Side-chain replacements in a minibinder for an archaeal YbaK-domain protein

The target is a YbaK/aminoacyl-tRNA synthetase-associated domain-containing protein from a Candidatus Bathyarchaeota archaeon, and the sequence used here may be a single domain of it.

Target sequence: MGWSEAWSPMPKNWIEHTKQLIERHGIDAQILEHKDWGKESQTVAKALGVPVANILKALLCFSDGEPLLAMILGDDRLELGKLEMLLHADVRLGRAKELKSLGFTVGGIPAIGSGLRTFVDTKVLQKEFVIGSAGSPYVGIRLKPSDLVKLNGAIVADLAK

The binder is a 63-residue minibinder with three helices.

Starting design: MYEILEILMQGFTPEEREAVLAAWERYMDALENGDEDEVNLEDLWDEFMYLLQRAREAQEARQ

Backbone model:
């Protein structure tokens, strides 16, 4: 079908898009998935040692009607005022309806490959690796923060409360 | 997040798993169906993270 939007065509499968980015860029990342609902994970042993402190939270925000992503550690809270100072504009959190209209699944904003302007909190870079979504609430990705920043073309800034 | 949770919850008791999953589902329901902004959502997320961390620490103490 025709793709006349401002960005490239939205991926039909965010998980496959994420896998392709891992391969294309040769990054040290692992897809974390469970084949069946409710069963224990059969994911490789390095996922068993993941601290809760390494969970990445991706938040959809809007500034002047334009979507952007803010990425912070899961045990932090986003300080919208810090983003507003950085952007010199009002910033608000996006809603579930807006996530869906952009082609995302609620709870499944992909850590890489969204195509949105992305900001990453400075504390995220302190981790050896982080765990975010591969575009679904059912599939994760474990990757280095340096690759997170690089593949998103992200701006690193102090964003957390 | 369900796949991440399945990995993280390995070794949790049934009570710990139930508490963490219930908190996650409350957060997801509020995110999907709620029109309330940041206060309620942030509190639900924080409760989820707290229960997850508490259960992880309890599991490690049993090792």
């Amino acid at each position: 079908m025709g793709w006349s939007e401002a960005w490239s065509p939205m991926p039909k499968n965010w998980i496959e898009h994420t896998k392709q980015l891992i391969e294309r860029h040769g990054i040290d990342a692992q897809i974390l998935e469970h084949k069946d609902w409710g069963k224990e994970s059969q994911t490789v042993a390095k996922a068993l040692g993941v601290p809760v402190a390494n969970i990445l939270k991706a938040l959809l925000c809007f500034s002047d009607g334009e979507p952007l992503l803010a990425m912070i550690l899961g045990d932090d809270r986003l300080e919208l005022g810090k983003l507003e100072m950085l952007l010199h504009a009002d910033v608000r959190l996006g809603r579930a309806k807006e996530l869906k209209s952009l082609g995302f699944t609620v709870g499944g904003i992909p850590a890489i490959g969204s195509g949105l302007r992305t900001f990453v909190d400075t504390k995220v870079l302190q981790k050896e690796f982080v765990i975010g979504s591969a575009g679904s609430p059912y599939v994760g990705i474990r990757l280095k923060p340096s690759d997170l920043v690089k593949l998103n073309g992200a701006i690193v800034a102090d964003l957390a409360k | 997040m369900y796949e991440i949770l399945e990995i993280l919850m390995q070794g949790f008791t049934p009570e710990e798993r139930e508490a963490v999953l219930a908190a996650w589902e409350r957060y997801m329901d509020a995110l999907e169906n709620g029109d309330e902004d940041e206060v309620n959502l942030e509190d639900l997320w924080d409760e989820f993270m707290y229960l997850l961390q508490r259960a992880r620490e309890a599991q490690e103490a049993r090792q």

The site spans strands, loops and helices of the target. Binder helix 1 and the residue before it lie along target E33, H34, I131 and the stretch from P137 to G140. Helix 2 reaches target K100 and V106, while helix 3 runs past target V52, K57, G74, D75 and R77. All structures here are predicted, and every statement about binding is computed from their interfaces, with nothing measured. Each candidate is built on the running best and compared with it, beginning with the starting design.

The first candidate makes the replacement I7S in helix 1, where the isoleucine rests against target A47. Predicted binding is weaker, and the starting design stays. The serine variant has no reliable placement on the target, so its contacts cannot be read. A small polar side chain probably gives up nonpolar surface that helps seat the helix.

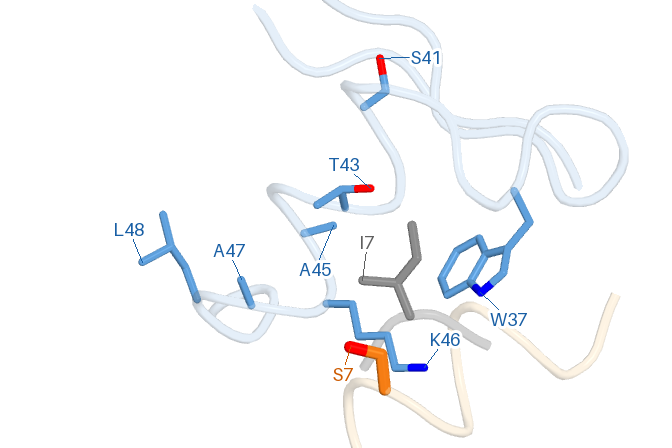
I7S near target A45, K46 and A47, with the old side chain in gray, the new one in orange and the target's residues in blue. In every panel, a dashed line is a polar contact in that particular model; only those that persist from model to model count as bonds in the text.

The next candidate combines Y2F and E42F. Binder Y2 lies against target Y138 and makes a main-chain hydrogen bond with P137, while E42, in helix 3, forms a salt bridge with target R77. The calculation disfavors the pair, and it is dropped. No trustworthy complex emerges. Losing the charge opposite R77 is a plausible cause, but the missing tyrosine hydroxyl cannot be excluded.

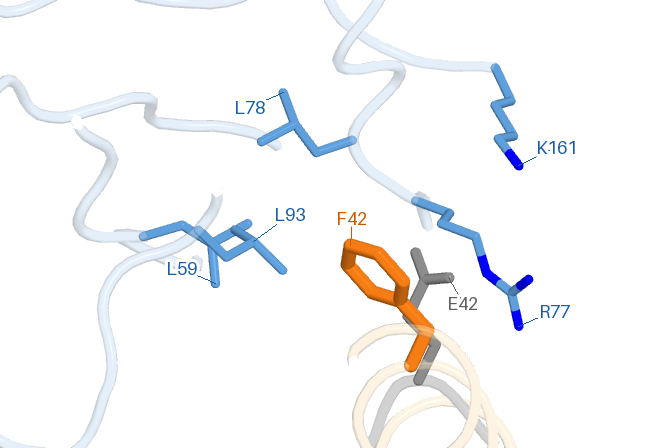
E42F with target R77, L78 and L93.

W45Y exchanges one aromatic residue for another in helix 3. The tryptophan touches target K57 and G74 and hydrogen-bonds to the G74 backbone. Predicted binding is about the same, and the tryptophan is retained. Tyrosine covers the same residues without the hydrogen bond, and binder R56 loses touch with target V52. In this background, an aromatic face seems to do most of what the position requires.

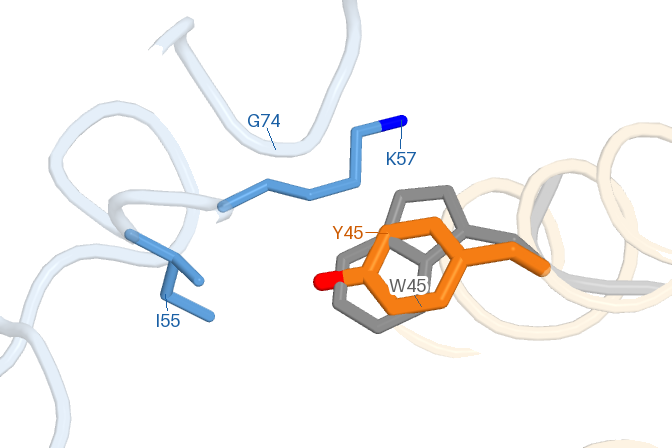
W45Y with target I55, K57 and G74.

R17Q replaces a helix 2 arginine that has no consistent contact with the target. The change is predicted to boost binding, and this candidate becomes the running best. The glutamine makes no lasting contact either, but in helix 1, E3 now reaches target L32, and E6 lies against target H34 and hydrogen-bonds to it. The effect appears indirect, and the contacts do not show how it arises.

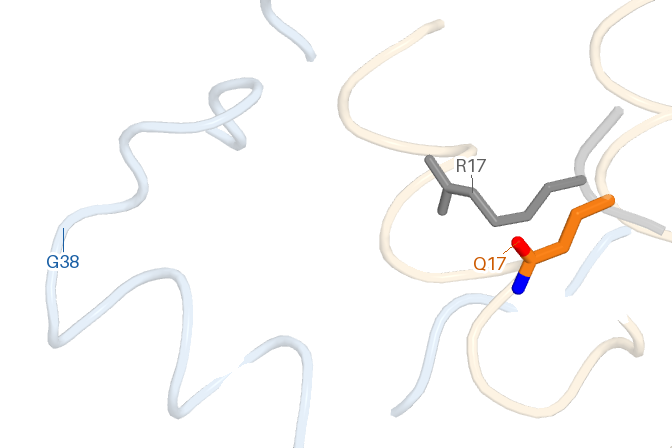
R17Q with target G38.

E42A shortens the helix 3 glutamate, which in the running best lies against target R77. The replacement is predicted to destabilize the complex severely and is set aside. The model can no longer place the binder with confidence. Because this is a lone replacement, it shows that the prediction depends on E42, probably for its reach and its negative charge beside the arginine.

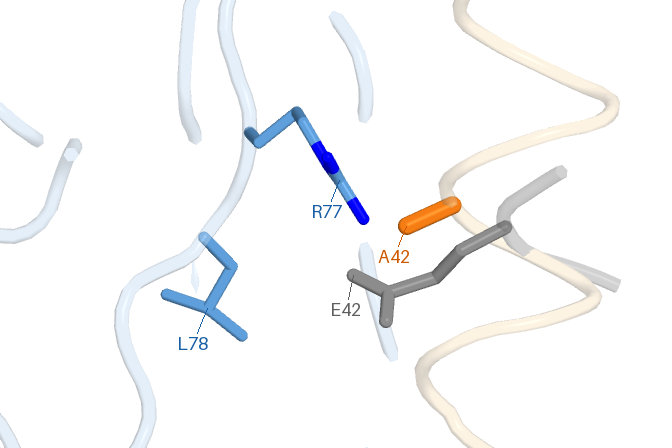
E42A with target R77 and L78.

E3F and E42D are tried together. Binder E3 sits between target L32, E33 and H34 on one side and Y138, V139 and G140 on the other, with a hydrogen bond to the G140 backbone. E42 touches target R77. Predicted binding is weaker, so neither is kept. Phenylalanine still meets L32 and Y138 through G140, but loses E33, H34 and the hydrogen bond, while the aspartate still touches R77. Either the lost polar contact or the shorter acid could be responsible.

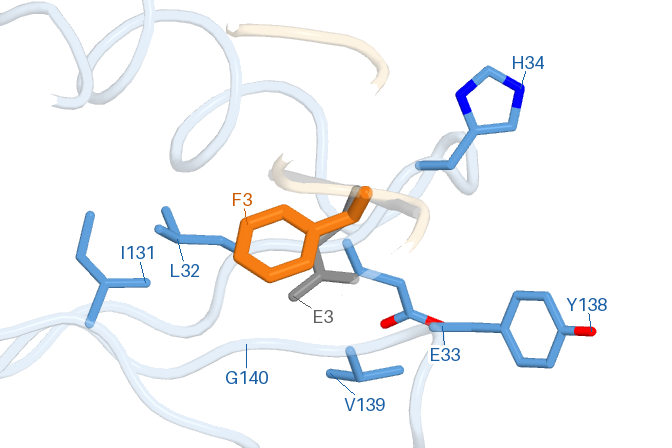
E3F with target L32, E33, H34 and Y138 through G140.

R56E reverses a charge late in helix 3, where the arginine leans on target V52. The calculation favors it, and it joins R17Q in the running best. The glutamate keeps the V52 contact and adds a hydrogen bond to that residue's backbone, and binder Q10 gains a hydrogen bond to target K46. A carboxylate can accept a hydrogen bond from a backbone NH, which arginine's side chain cannot do, and this may explain the gain.

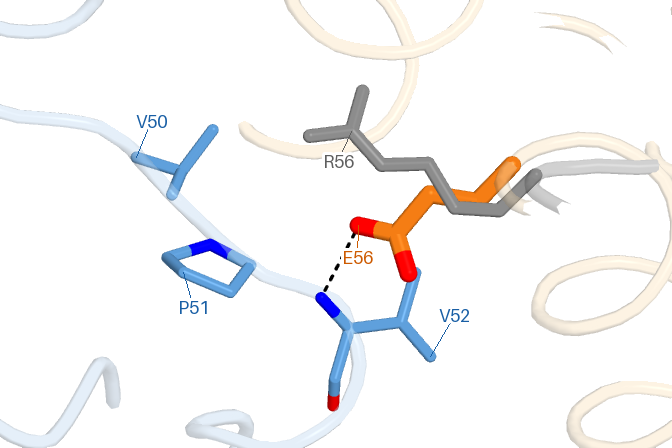
R56E with target V50, P51 and V52.

Y2S removes the ring from a binder residue that now touches target H34, P137 and Y138 and shares a main-chain hydrogen bond with P137. Predicted binding is much weaker, and the tyrosine stays. Serine still touches Y138 and hydrogen-bonds to the P137 backbone, but no longer meets H34. Binder M1 loses target I55, and E3 loses target L32 and V139, although I4 picks up target G140. The ring probably helps hold the whole start of the binder in position.

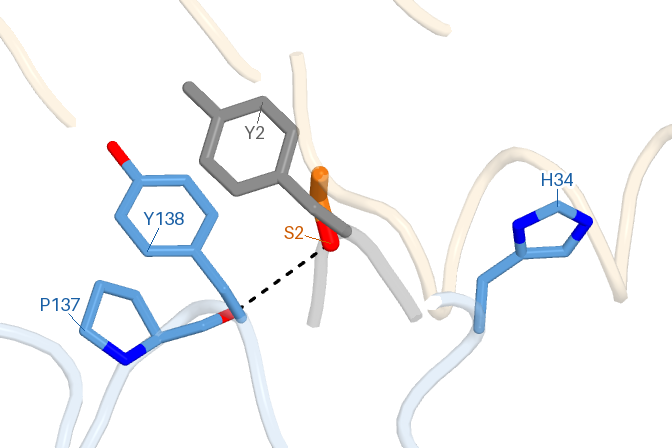
Y2S with target H34, P137 and Y138.

Another candidate turns two glutamates into leucines, E36L and E56L. Binder E36, in the loop before helix 3, forms a salt bridge with target R95, and E56 touches target V52 and hydrogen-bonds to its backbone. The pair is predicted to diminish binding sharply and is discarded. The variant yields no dependable docked structure. Leucine can make neither polar interaction, which is a likely cause, though the blame cannot be divided between the positions.

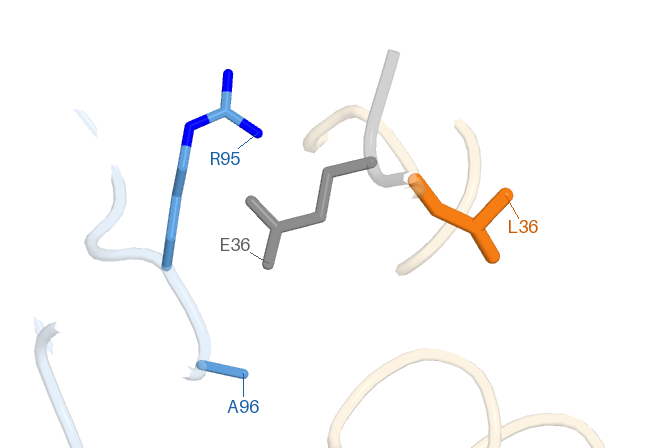
E36L with target R95 and A96.

E42D and W45Y now appear in one candidate. Binder E42 has its salt bridge with target R77, and W45 lies on target K57 and G74, hydrogen-bonded to the latter's backbone. The calculation strongly disfavors the combination, leaving the running best unchanged. The binder's position becomes uncertain. W45Y alone was neutral in the starting design, which casts suspicion on the shorter acid. However, D42 did reach R77 when paired with E3F, so weakening two neighboring contacts at once may be what matters.

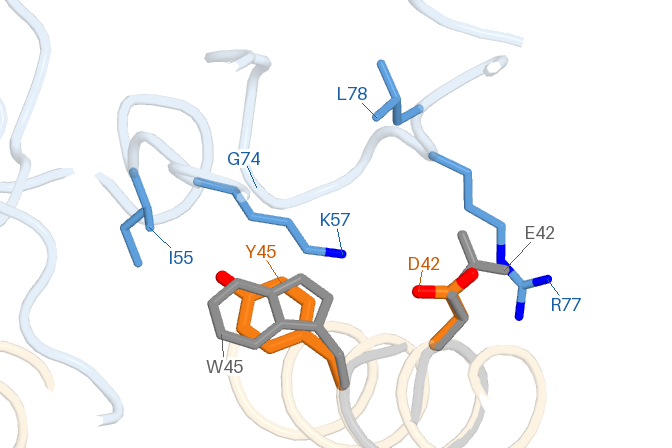
W45Y and E42D, with the variant laid onto the earlier design's pose, beside target K57, G74 and R77.

V39E and Q53K both fall in helix 3. Binder V39 has no regular target contact, and Q53 touches target V52. Together they are predicted to stabilize the complex, and both enter the running best. K53 keeps the V52 contact and adds a salt bridge with target D75, while E39 remains without a partner. Binder E36 loses its salt bridge with target R95, and W45 no longer presses against target G74. The new lysine-aspartate pair is the most visible explanation, but V39E may also contribute, since neither is tested alone.

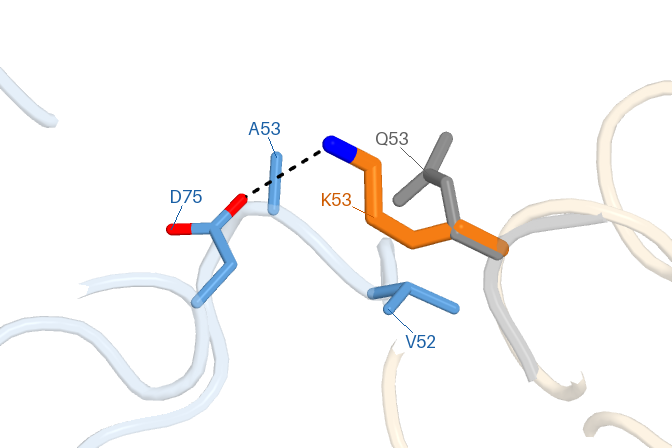
Q53K with target V52, A53 and D75.

D43N removes the charge from a helix 3 aspartate that forms a salt bridge with target R77. Predicted binding is essentially unchanged, and D43 remains. The asparagine hydrogen-bonds to R77, and binder E36 regains its salt bridge with target R95. A neutral polar group seems sufficient here, perhaps because binder E42 and D46 still surround the arginine with negative charge.

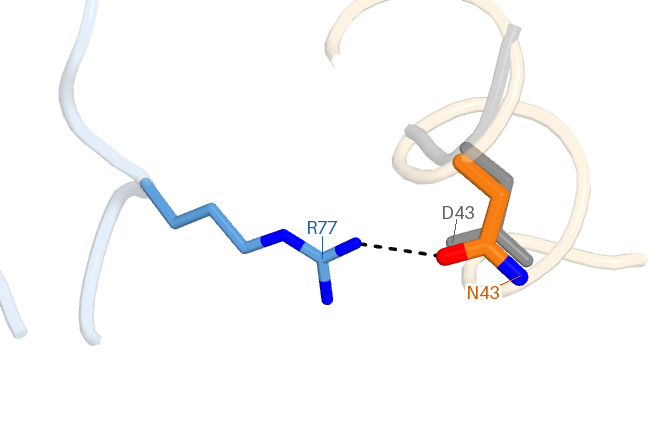
D43N with target R77.

I4L moves the branch point of a helix 1 side chain that nestles against target I55 and I131. It is predicted to diminish binding greatly and is not adopted. The leucine instead meets target L32 and G140, and its main chain hydrogen-bonds to target Y138. Binder M1 and Y2 lose their main-chain bonds to target P137, and binder L8 takes over the I55 contact from M1 and I4. Helix 1 appears to shift in this model, suggesting that isoleucine's shape supports the original seating better.

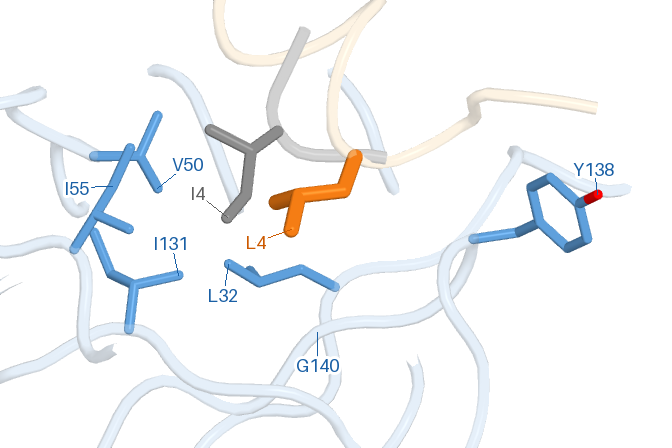
I4L with target L32, I55, I131, Y138 and G140.

E3G strips away the binder side chain that spans target L32 to H34 and Y138 to G140 and bonds to the G140 backbone. Predicted binding is weaker, so E3 stays. Glycine only grazes H34 and Y138, and the main-chain bonds from binder M1 and Y2 to target P137 disappear. A few contacts form elsewhere, including a hydrogen bond from binder E6 to target H34, but they do not compensate. The empty space and glycine's poor helix propensity probably both loosen this end.

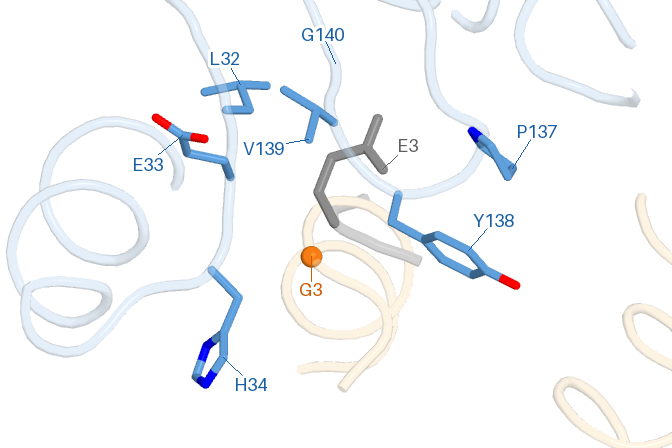
E3G with target L32, E33, H34 and P137 through G140.

Y2S is tried again, now in the background containing E39 and K53. The tyrosine still touches target H34, P137 and Y138, with its main-chain bond to P137. The calculation disfavors the serine by a wide margin, and it is not carried forward. This time it merely brushes Y138. Binder E3 loses its hold on target G140, and I4 moves away from target I55 and gains G140. In both backgrounds, removing the ring disturbs its neighbors, which supports an anchoring role.

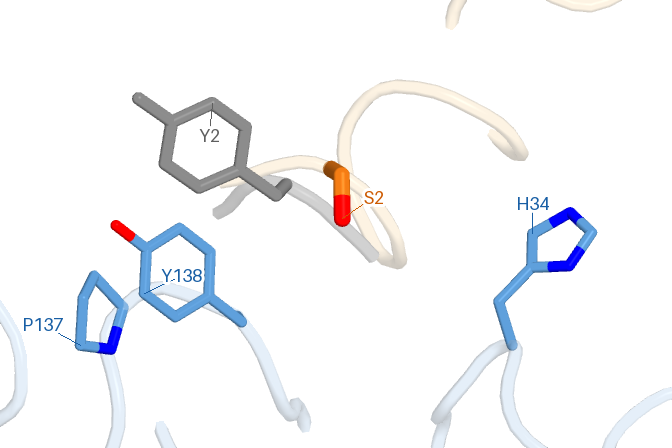
Y2S with target H34, P137 and Y138.

E6A and M28Q alter different helices. Binder E6, in helix 1, touches target H34 and hydrogen-bonds to target Q42, while M28, in helix 2, rests on target V106. Predicted binding is far weaker, and both original residues are kept. Alanine has no stable contact, and the glutamine trades the nonpolar contact for a hydrogen bond to the V106 backbone. Binder E3 also loses target Y138, V139 and its bond to G140. That nearby disruption could follow from E6A, but the pairing leaves the cause open.

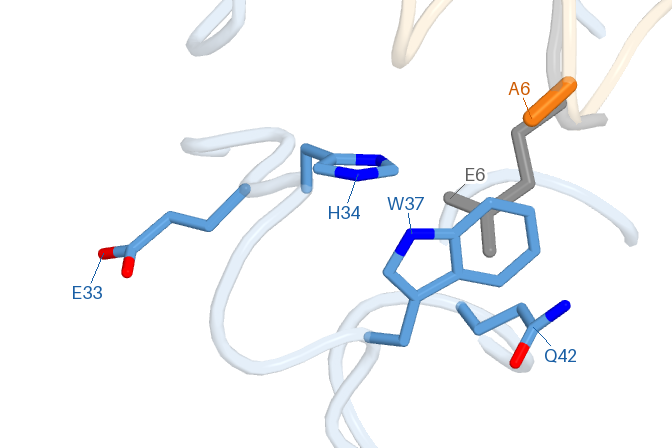
E6A with target E33, H34, W37 and Q42.

E36D shortens the binder's loop glutamate, which by now makes only glancing contact with target R95. The calculation shows no real preference, and E36 stays. The aspartate has no persistent target contact. There is apparently little to lose here, consistent with an R95 salt bridge that comes and goes between designs.

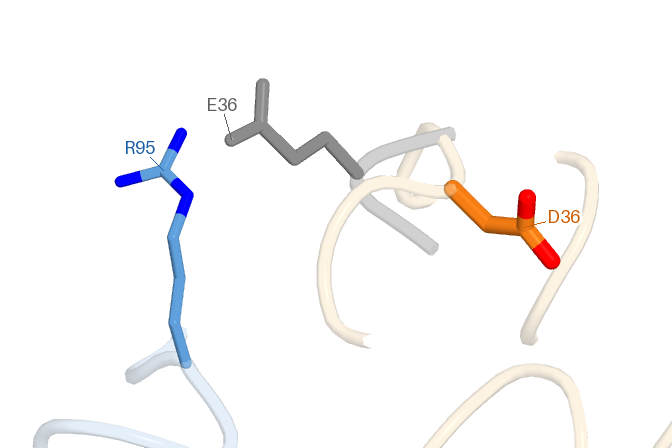
E36D with target R95.

I4L returns alongside W24F. Binder I4 sits against target I55 and I131, and W24, in helix 2, has no sustained contact with the target. The pair is predicted to destabilize the complex and is dropped, though the loss is smaller than with I4L alone. Here leucine keeps both I55 and I131, F24 stays clear of the target, and binder E6 gains a hydrogen bond to target H34. The contacts do not explain the loss. Leucine can evidently occupy the site, yet both candidates containing it fall short.

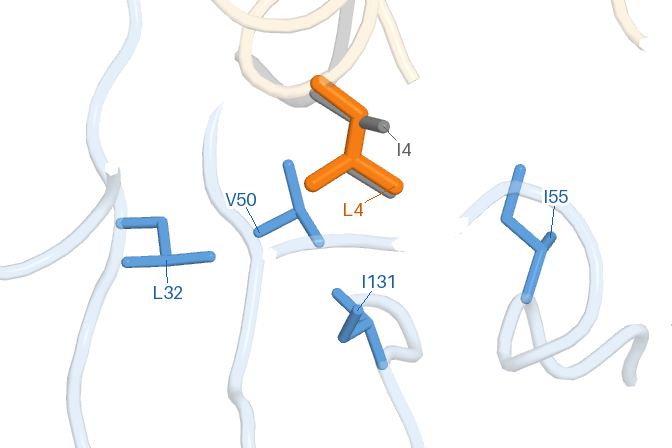
I4L with target L32, V50, I55 and I131.

The best design overall carries R17Q, V39E, Q53K and R56E. Its predicted binding is much stronger than that of the starting design, and its interface is modelled with confidence.

Final design: MYEILEILMQGFTPEEQEAVLAAWERYMDALENGDEDEENLEDLWDEFMYLLKRAEEAQEARQ

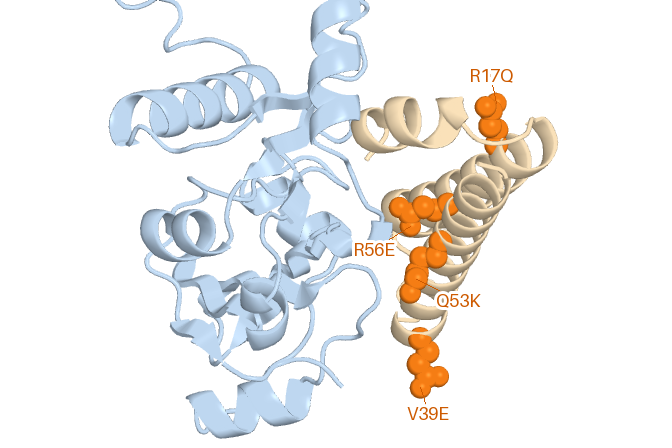
The whole final complex, with the target in pale blue, the binder in pale orange and the side chains that differ from the start as orange spheres.

For this target, the predictions favor a firmly seated helix 1. That means tyrosine at binder position 2 against target H34, P137 and Y138, glutamate at 3 reaching the target G140 backbone, isoleucine at 4 on target I55 and I131, and a nonpolar residue at 7 near target A45 and V50. Binder E6, and M28 on target V106, are worth keeping, although they are only tested together.

On helix 3, the predictions favor glutamate at binder position 42 beside target R77, an aromatic ring at 45 against target K57, and glutamate at 56 for the target V52 backbone. Lysine at 53 opposite target D75 is favored in company with E39, and glutamine at 17 helps without a steady contact of its own. Asparagine at 43 and aspartate at 36 are tolerated. The calculations argue against shrinking binder positions 2, 3, 7 or 42, against leucine at 4, and against making 36 and 56 nonpolar together. Even the conservative-looking combination of E42D and W45Y is best avoided.